The target is a bacterial family 2 glycosyl transferase, possibly just one domain of it.

Target sequence: MPHISIGVPFHNVEEYLPQCLESIIDQTFTDFEVIMVDDGSTDGSFEICQKYVAKDSRFKLFYQENGGVAKARNNCLRHMTGDFITWIDSDD

Starting nanobody (VHH), numbered sequentially along the chain: QVQLQESGGGLVQPGGSLRLSCAASGDFDSIHAVGWYRQAPGHQRELVAVKRRGRSPYYTESVKGRFTISRDNARKMVYLQMNSLKPEDTAVYYCNAFLPLDEGSTYRGNFYWGQGTQVTVSS

Predicted complex (target, then binder):
């Protein structure tokens, strides 16, 4: 049962995803879930996320046709189960 | 929802070939990406190959040029052709399906996995 839900909406950020996702795994607080929503990426972002889902059950990956960040955030929210919500902006 | 069942594993000599099959039942037409993963004893499960709708296949570096993923929509099958097999390819191989978000999808509906099929490469 996660206390924290981390939302990661993303689109074409293959250069940043490995660093971002490794930093989440390295957190000292471990009672979290990560809800990743791919907003129709055309680069390697989807495959990078699949690697994390394969090795860590706290990571969940969802896909939508490119509909923009607001839609992706809403889809993250639909799948979150935690008591608290935070976001990681994969475009920064 | 889909259910996945792998077959085609077995014992093979180095340099040999195997073709893994994955039969899908349920909502095959909604599958966005099909994939194969593998897990050797004492190791984490690793991605081997992924085929997304409308994209060229992705392969992990250690299998490029030797493995080919394919999808047969008419037969609802996913295949992994494995050529030039090496002892390092020894693992349980898992078929995987990723269904896209539709409105109203539940938390649990995103990835589907088979039970796995053993591939052993030894002389």
């Amino acid at each position: 049962m996660p206390h924290i839900s981390i939302g990661v909406p993303f689109h074409n950020v293959e250069e940043y995803l490995p660093q971002c996702l490794e930093s989440i795994i390295d957190q000292t607080f471990t009672d979290f879930e990560v809800i990743m929503v791919d907003d129709g990426s055309t680069d390697g972002s989807f495959e990078i996320c699949q690697k994390y889902v394969a090795k860590d059950s706290r990571f969940k990956l969802f896909y939508q046709e490119n509909g923009g960040v607001a839609k992706a955030r809403n889809n993250c929210l639909r799948h979150m189960t935690g008591d608290f919500i935070t976001w990681i902006d994969s475009d920064d | 929802q889909v259910q996945l069942q792998e077959s085609g594993g077995g014992l093979v000599q180095p340099g040999g070939s195997l073709r893994l099959s994955c039969a899908a039942s349920g909502d095959f037409d909604s599958i966005h990406a099909v994939g194969w993963y593998r897990q050797a004893p004492g190791h984490q499960r690793e991605l081997v190959a992924v085929k997304r709708r409308g994209r060229s296949p992705y392969y992990t570096e250690s299998v490029k040029g030797r493995f080919t993923i394919s999808r047969d929509n008419a037969r609802k099958m996913v295949y992994l052709q494995m050529n030039s097999l090496k002892p390092e390819d020894t693992a349980v191989y898992y078929c995987n399906a990723f269904l896209p978000l539709d409105e109203g999808s539940t938390y649990r509906g995103n990835f589907y996995w088979g039970q796995g099929t053993q591939v052993t490469v030894s002389s």

All structures and binding outcomes here were computed, and none was measured.

The first step was V50N/F98M. The binder's V50, in CDR2, lay against target E47 and Q50, while F98, in CDR3, rested on target F46, L61, F62 and Y63. With both mutations, predicted engagement was greatly enhanced, and the variant became the baseline. N50 hydrogen-bonded to both of its polar neighbours, which valine's side chain cannot do, and M98 covered the same hydrophobic patch as the phenylalanine. The new hydrogen bonds are a plausible explanation, but neither mutation was tried alone.

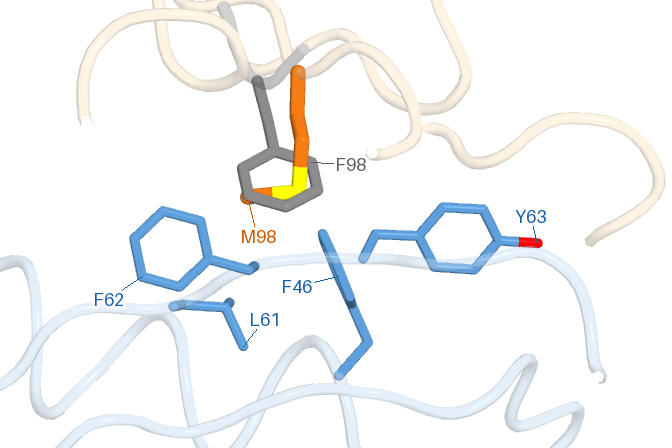
F98M beside target F46, L61, F62 and Y63, with the old side chain in gray, the new one in orange and target residues in blue. The close-ups each come from a single predicted structure, whose polar contacts are dashed; a bond that most other predictions lack is treated as absent in the text.

Next came H32Y in CDR1, where the histidine now touched only target Y63. The modelled complex formed more readily than the baseline, and the mutation was kept. Y32 reached target F46 as well as Y63, so the larger ring probably made better use of this aromatic surface.

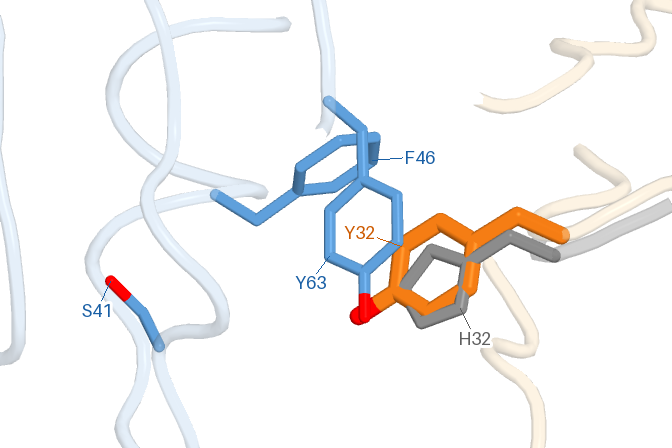
H32Y with target S41, F46 and Y63.

R55Y/P100V changed a CDR2 arginine lying on target T42 and a CDR3 proline lying on target Y63. Predicted binding weakened sharply, and the pair was dropped. Y55 stayed on T42, but V100 had no stable partner. The binder shifted, losing the contact of its A33 with target F46 and the hydrogen bond from its Y37 to target Q50. A branched valine may have disturbed a loop shape that proline supported, though the paired change left that uncertain.

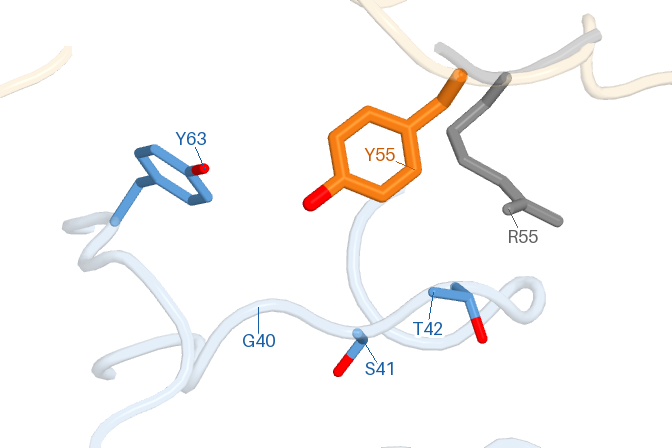
R55Y with target G40, S41, T42 and Y63.

R53T replaced a CDR2 arginine that only grazed target E65. The computed verdict was essentially no change, so the baseline stood. T53 made no lasting contact, suggesting that the arginine had added little despite the opposite charge nearby.

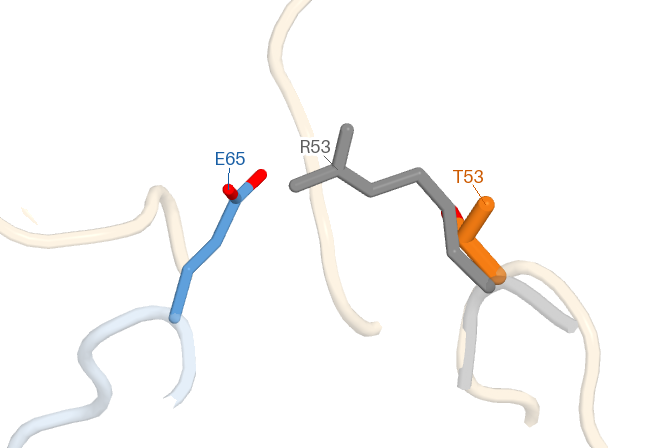
R53T near target E65.

In Y58H/P100M, the CDR2 tyrosine had been resting on target E47 and hydrogen-bonding to target K51, and the proline had been on target Y63. By the model's reckoning, this was a much weaker binder, and it was discarded. H58 kept E47 but lost the bond to K51, while M100 touched Y63 and E65. The binder's framework L47 also came off K51. Histidine may have been too short to hold that helix, but the methionine could equally have been responsible.

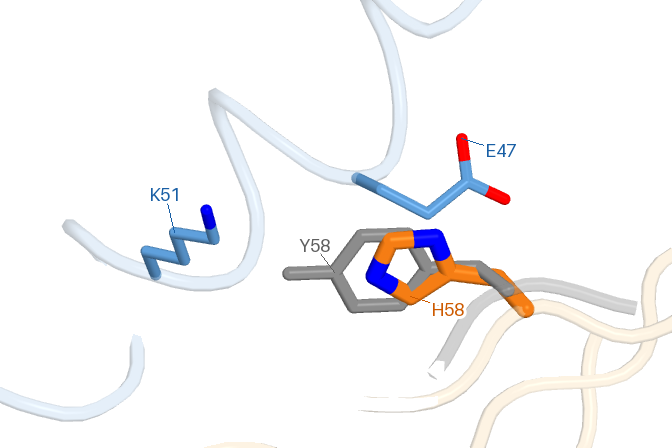
Y58H beside target E47 and K51.

F111L shrank a CDR3 side chain that sat on target V53 and L61. Engagement was predicted to be preserved, and the baseline stayed. L111 had no consistent contact with the target, so the phenylalanine's hydrophobic packing apparently brought little net benefit.

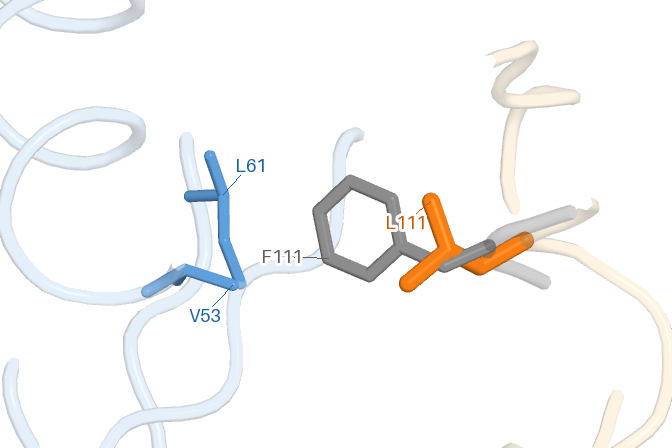
F111L with target V53 and L61.

R55F returned to the arginine on target T42, this time as a single mutation. The variant associated about as readily as the baseline in the model and was not adopted. F55 still lay on T42, although the binder's Y107 left target H79. Since an aromatic ring was tolerated here, P100V became the likelier culprit in R55Y/P100V, with the caveat that tyrosine was never tested alone.

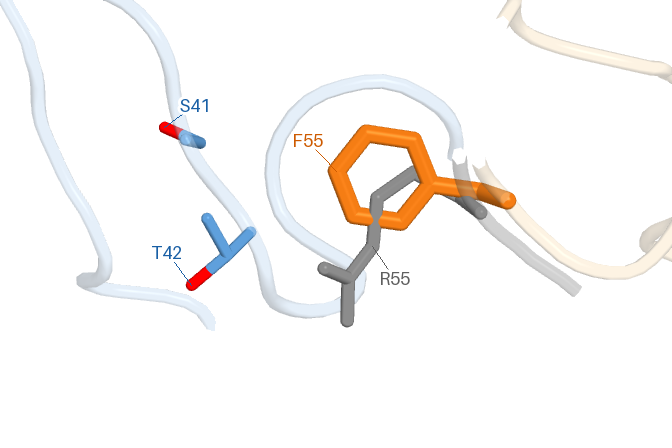
R55F next to target S41 and T42.

G104S added a small polar side chain to a CDR3 glycine that just brushed target R78. Predicted binding persisted more or less unchanged, and the glycine stayed. S104 found no regular partner, as might be expected at the fringe of an interface.

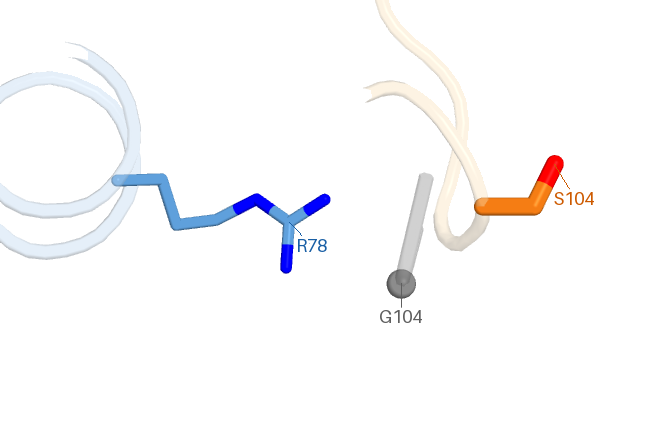
G104S near target R78.

A33L enlarged the CDR1 alanine that sat against target F46. The computed result was a severe impairment, and the mutation was rejected. L33 still touched F46, but the binder's N50 lost its hydrogen bond to target E47, and its L47 lost target E47 and K51. Leucine suits a phenylalanine chemically, so the likely problem was space: the extra bulk seems to have pushed neighbouring residues off the helix.

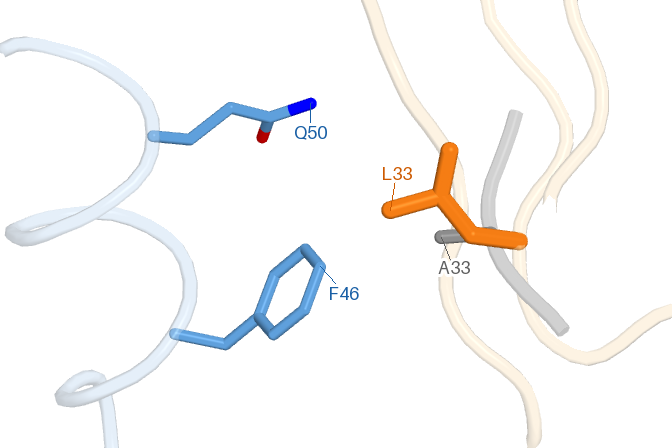
A33L with target F46 and Q50.

R55L/Y107S altered the arginine on target T42 together with a CDR3 tyrosine on target H79. The model made this about as good a binder as the baseline, which remained in place. L55 kept the T42 contact, and S107 hardly reached H79. Unless the effects cancelled, neither the charge at 55 nor the ring at 107 mattered much.

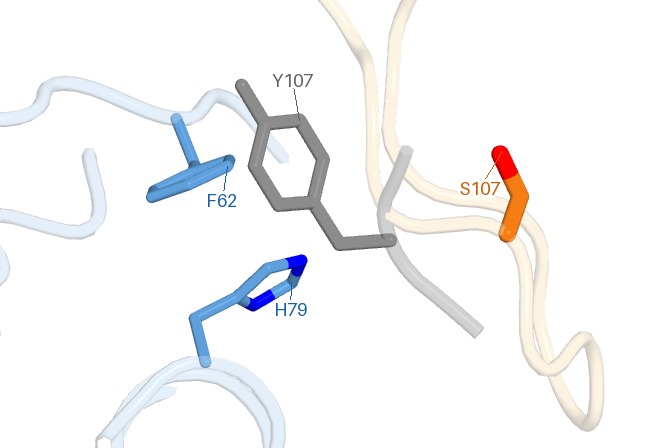
Y107S with target F62 and H79.

Y107N then changed only the tyrosine on target H79. Predicted engagement was again maintained, and the mutation was not carried forward. N107 merely skimmed target F62 and H79, further evidence that close packing there was optional.

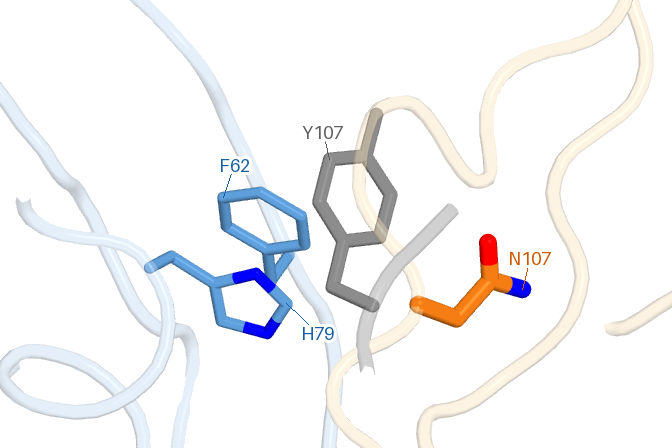
Y107N with target F62 and H79.

Y58S/E103M took the tyrosine that held target E47 and K51 along with a CDR3 glutamate that formed a salt bridge with target K71. The modelled complex formed far less readily, so both were set aside. S58 scarcely touched E47, and M103 had no dependable contact. In the framework, Y37 lost its hydrogen bond to target Q50, and L47 lost target E47 and K51. Both variants with a shorter residue at 58 had now loosened the hold on K51, which pointed to a role for the tyrosine, although each carried a second mutation.

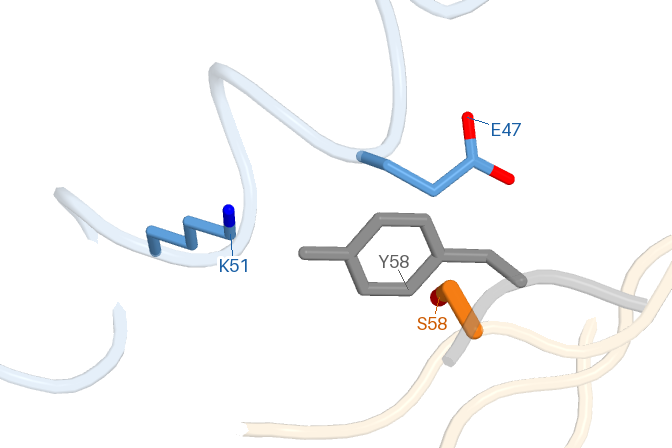
Y58S beside target E47 and K51.

Y107T put a small, branched residue in place of the tyrosine on target H79. Binding was expected to stay about level, and the baseline was retained. T107 made only glancing contact with H79. With serine, asparagine and threonine all tolerated, this position seemed to contribute little.

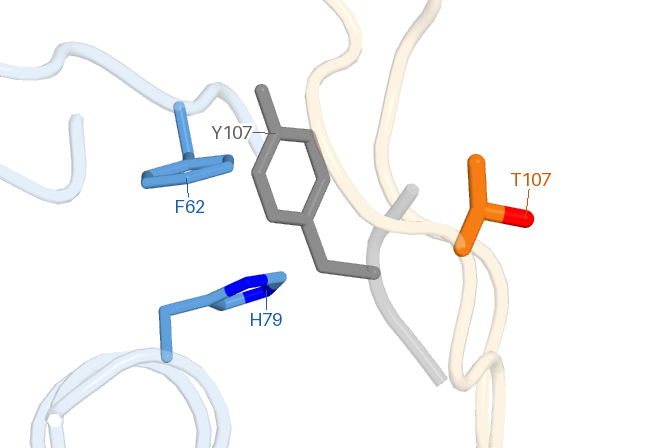
Y107T with target F62 and H79.

F111G removed the whole side chain that lay on target V53 and L61. The computed verdict was an improvement, and this became the new baseline. G111 had no steady contact itself, but the neighbouring binder residue N110 settled onto target V53 and K60 and gained a hydrogen bond to the backbone of target F59. Glycine probably supplied room or backbone freedom that leucine had not, letting the loop sit closer to the target strand. The gain came despite the loss of the salt bridge between binder E103 and target K71, which suggested that this bridge was dispensable and cast more suspicion on Y58S in the earlier pair.

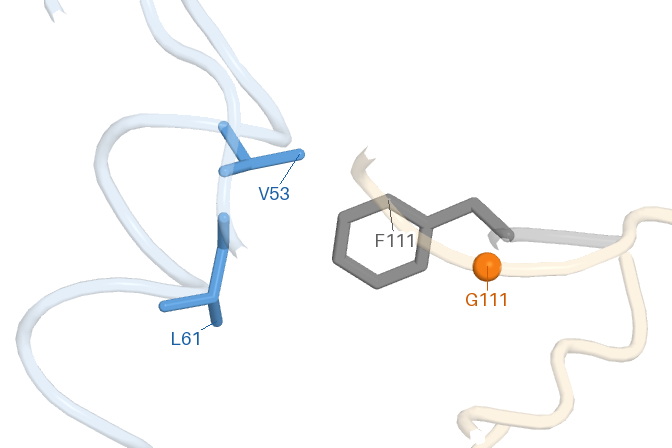
F111G with target V53 and L61.

R52V replaced a CDR2 arginine that hydrogen-bonded to the backbone of target S41 and D43, lay against target F46 and formed a salt bridge with target E47. The model judged the variant a far weaker binder, and the arginine was kept. V52 only packed against E47. The binder's Y32 and R55 picked up similar polar interactions, apparently without making up the loss. This acidic site, lined with loop backbone, seems to need a long, positively charged hydrogen-bond donor anchored at position 52.

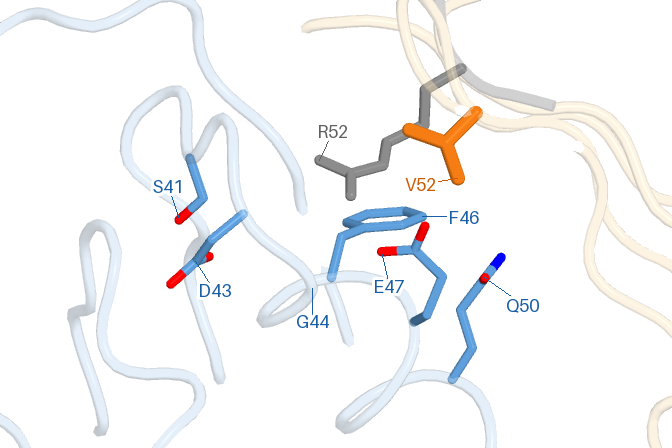
R52V among target S41, D43, G44, F46, E47 and Q50.

R55P came next, at an arginine that in this baseline touched target T42 and D43 and hydrogen-bonded to the T42 backbone. Predicted engagement was preserved, and the baseline did not change. P55 retained only the packing on T42. Phenylalanine, leucine and proline had all been accommodated here, so this arginine looked far more replaceable than R52, even though both faced the same target loop.

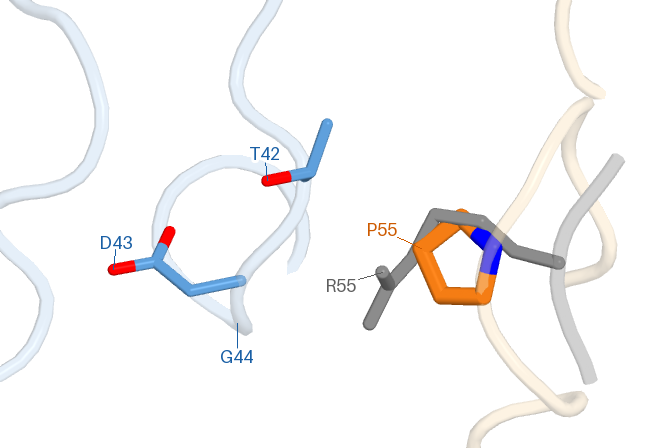
R55P beside target T42, D43 and G44.

G109V added a branched side chain to a CDR3 glycine in light contact with target L61 and F62. In the model, the variant associated much less readily, and it was dropped. V109 packed against target F46, Q50 and L61 and made a backbone hydrogen bond with L61, but the binder moved, and its Y32 and A33 both came off target F46. Valine probably wedged into a space too tight for it, gaining local contacts at the expense of the overall fit.

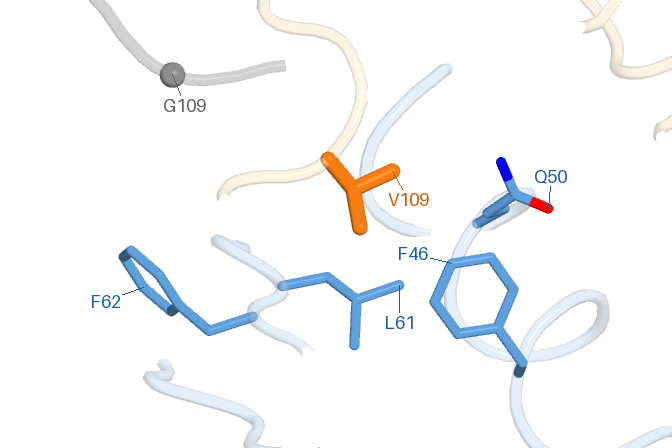
G109V with target F46, Q50, L61 and F62, the old binder laid onto the new pose.

N110W changed the CDR3 asparagine that lay on target V53 and K60 and hydrogen-bonded to the backbone of target F59 and L61. Predicted binding weakened, and the mutation was not kept. W110 held on to V53 and K60 but lost the hydrogen bonds, although the binder's G109 took up a backbone bond with L61. The strand's exposed backbone appears to suit a compact amide better than a bulky ring.

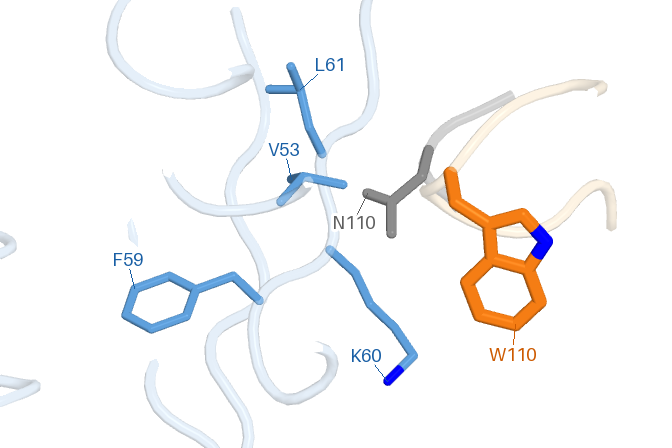
N110W with target V53, F59, K60 and L61.

P100A trimmed the proline on target Y63. The computed outcome was about the same as the baseline, which stayed. A100 still touched Y63, so proline's rigid ring was apparently unnecessary. If position 100 contributed to the earlier losses with valine and methionine, their size or shape was a likelier cause than the absence of proline.

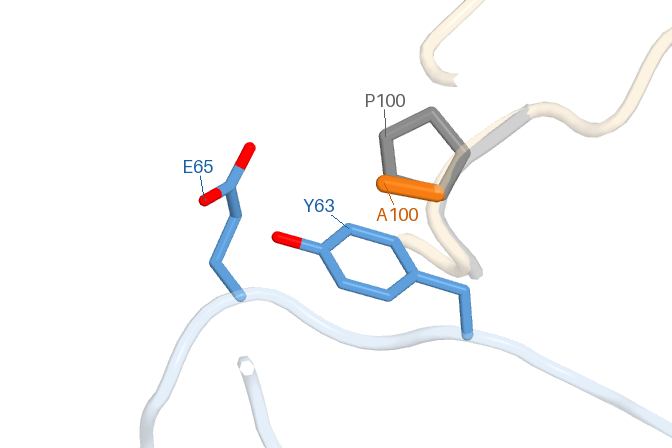
P100A with target Y63 and E65.

The best design overall was H32Y/V50N/F98M/F111G, predicted to bind far better than the starting nanobody, with a confidently modelled interface.

Final sequence: QVQLQESGGGLVQPGGSLRLSCAASGDFDSIYAVGWYRQAPGHQRELVANKRRGRSPYYTESVKGRFTISRDNARKMVYLQMNSLKPEDTAVYYCNAMLPLDEGSTYRGNGYWGQGTQVTVSS

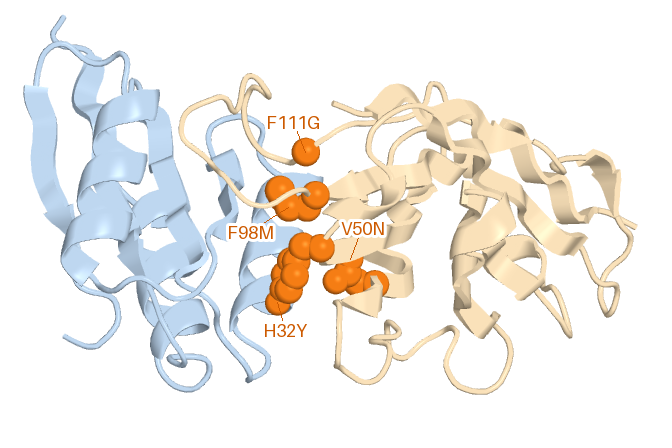
The whole final complex, with the target in pale blue, the binder in pale orange and side chains that differ from the start as orange spheres.

For this target, the predictions favor a binder that grips the helix carrying F46, E47, Q50 and K51 together with the strand from F59 to Y63. On the helix side, they favor arginine at binder position 52, bridging target E47 and the S41 and D43 backbone. Asparagine at 50 complements target E47 and Q50, though its benefit was seen only together with methionine at 98. Tyrosine at 58 looks worth keeping, on the evidence of paired mutations. The aromatic surface of target F46 and Y63 suits tyrosine at binder position 32 and a small alanine at 33, with M98 covering the adjoining hydrophobic patch.

Along the strand, the predictions favor close backbone contact, with asparagine at binder position 110, glycines at 109 and 111, and proline or alanine at 100. The binder's L101 also paired with the Y63 backbone of the target, and its framework Y37 and L47 supported the helix, but none of these was mutated. Binder positions 53, 55, 104 and 107 tolerated substitutions without any predicted gain. The changes to avoid are added bulk at 33, 109 or 110, loss of the arginine at 52 and, less certainly, a shorter residue at 58 or a larger one at 100.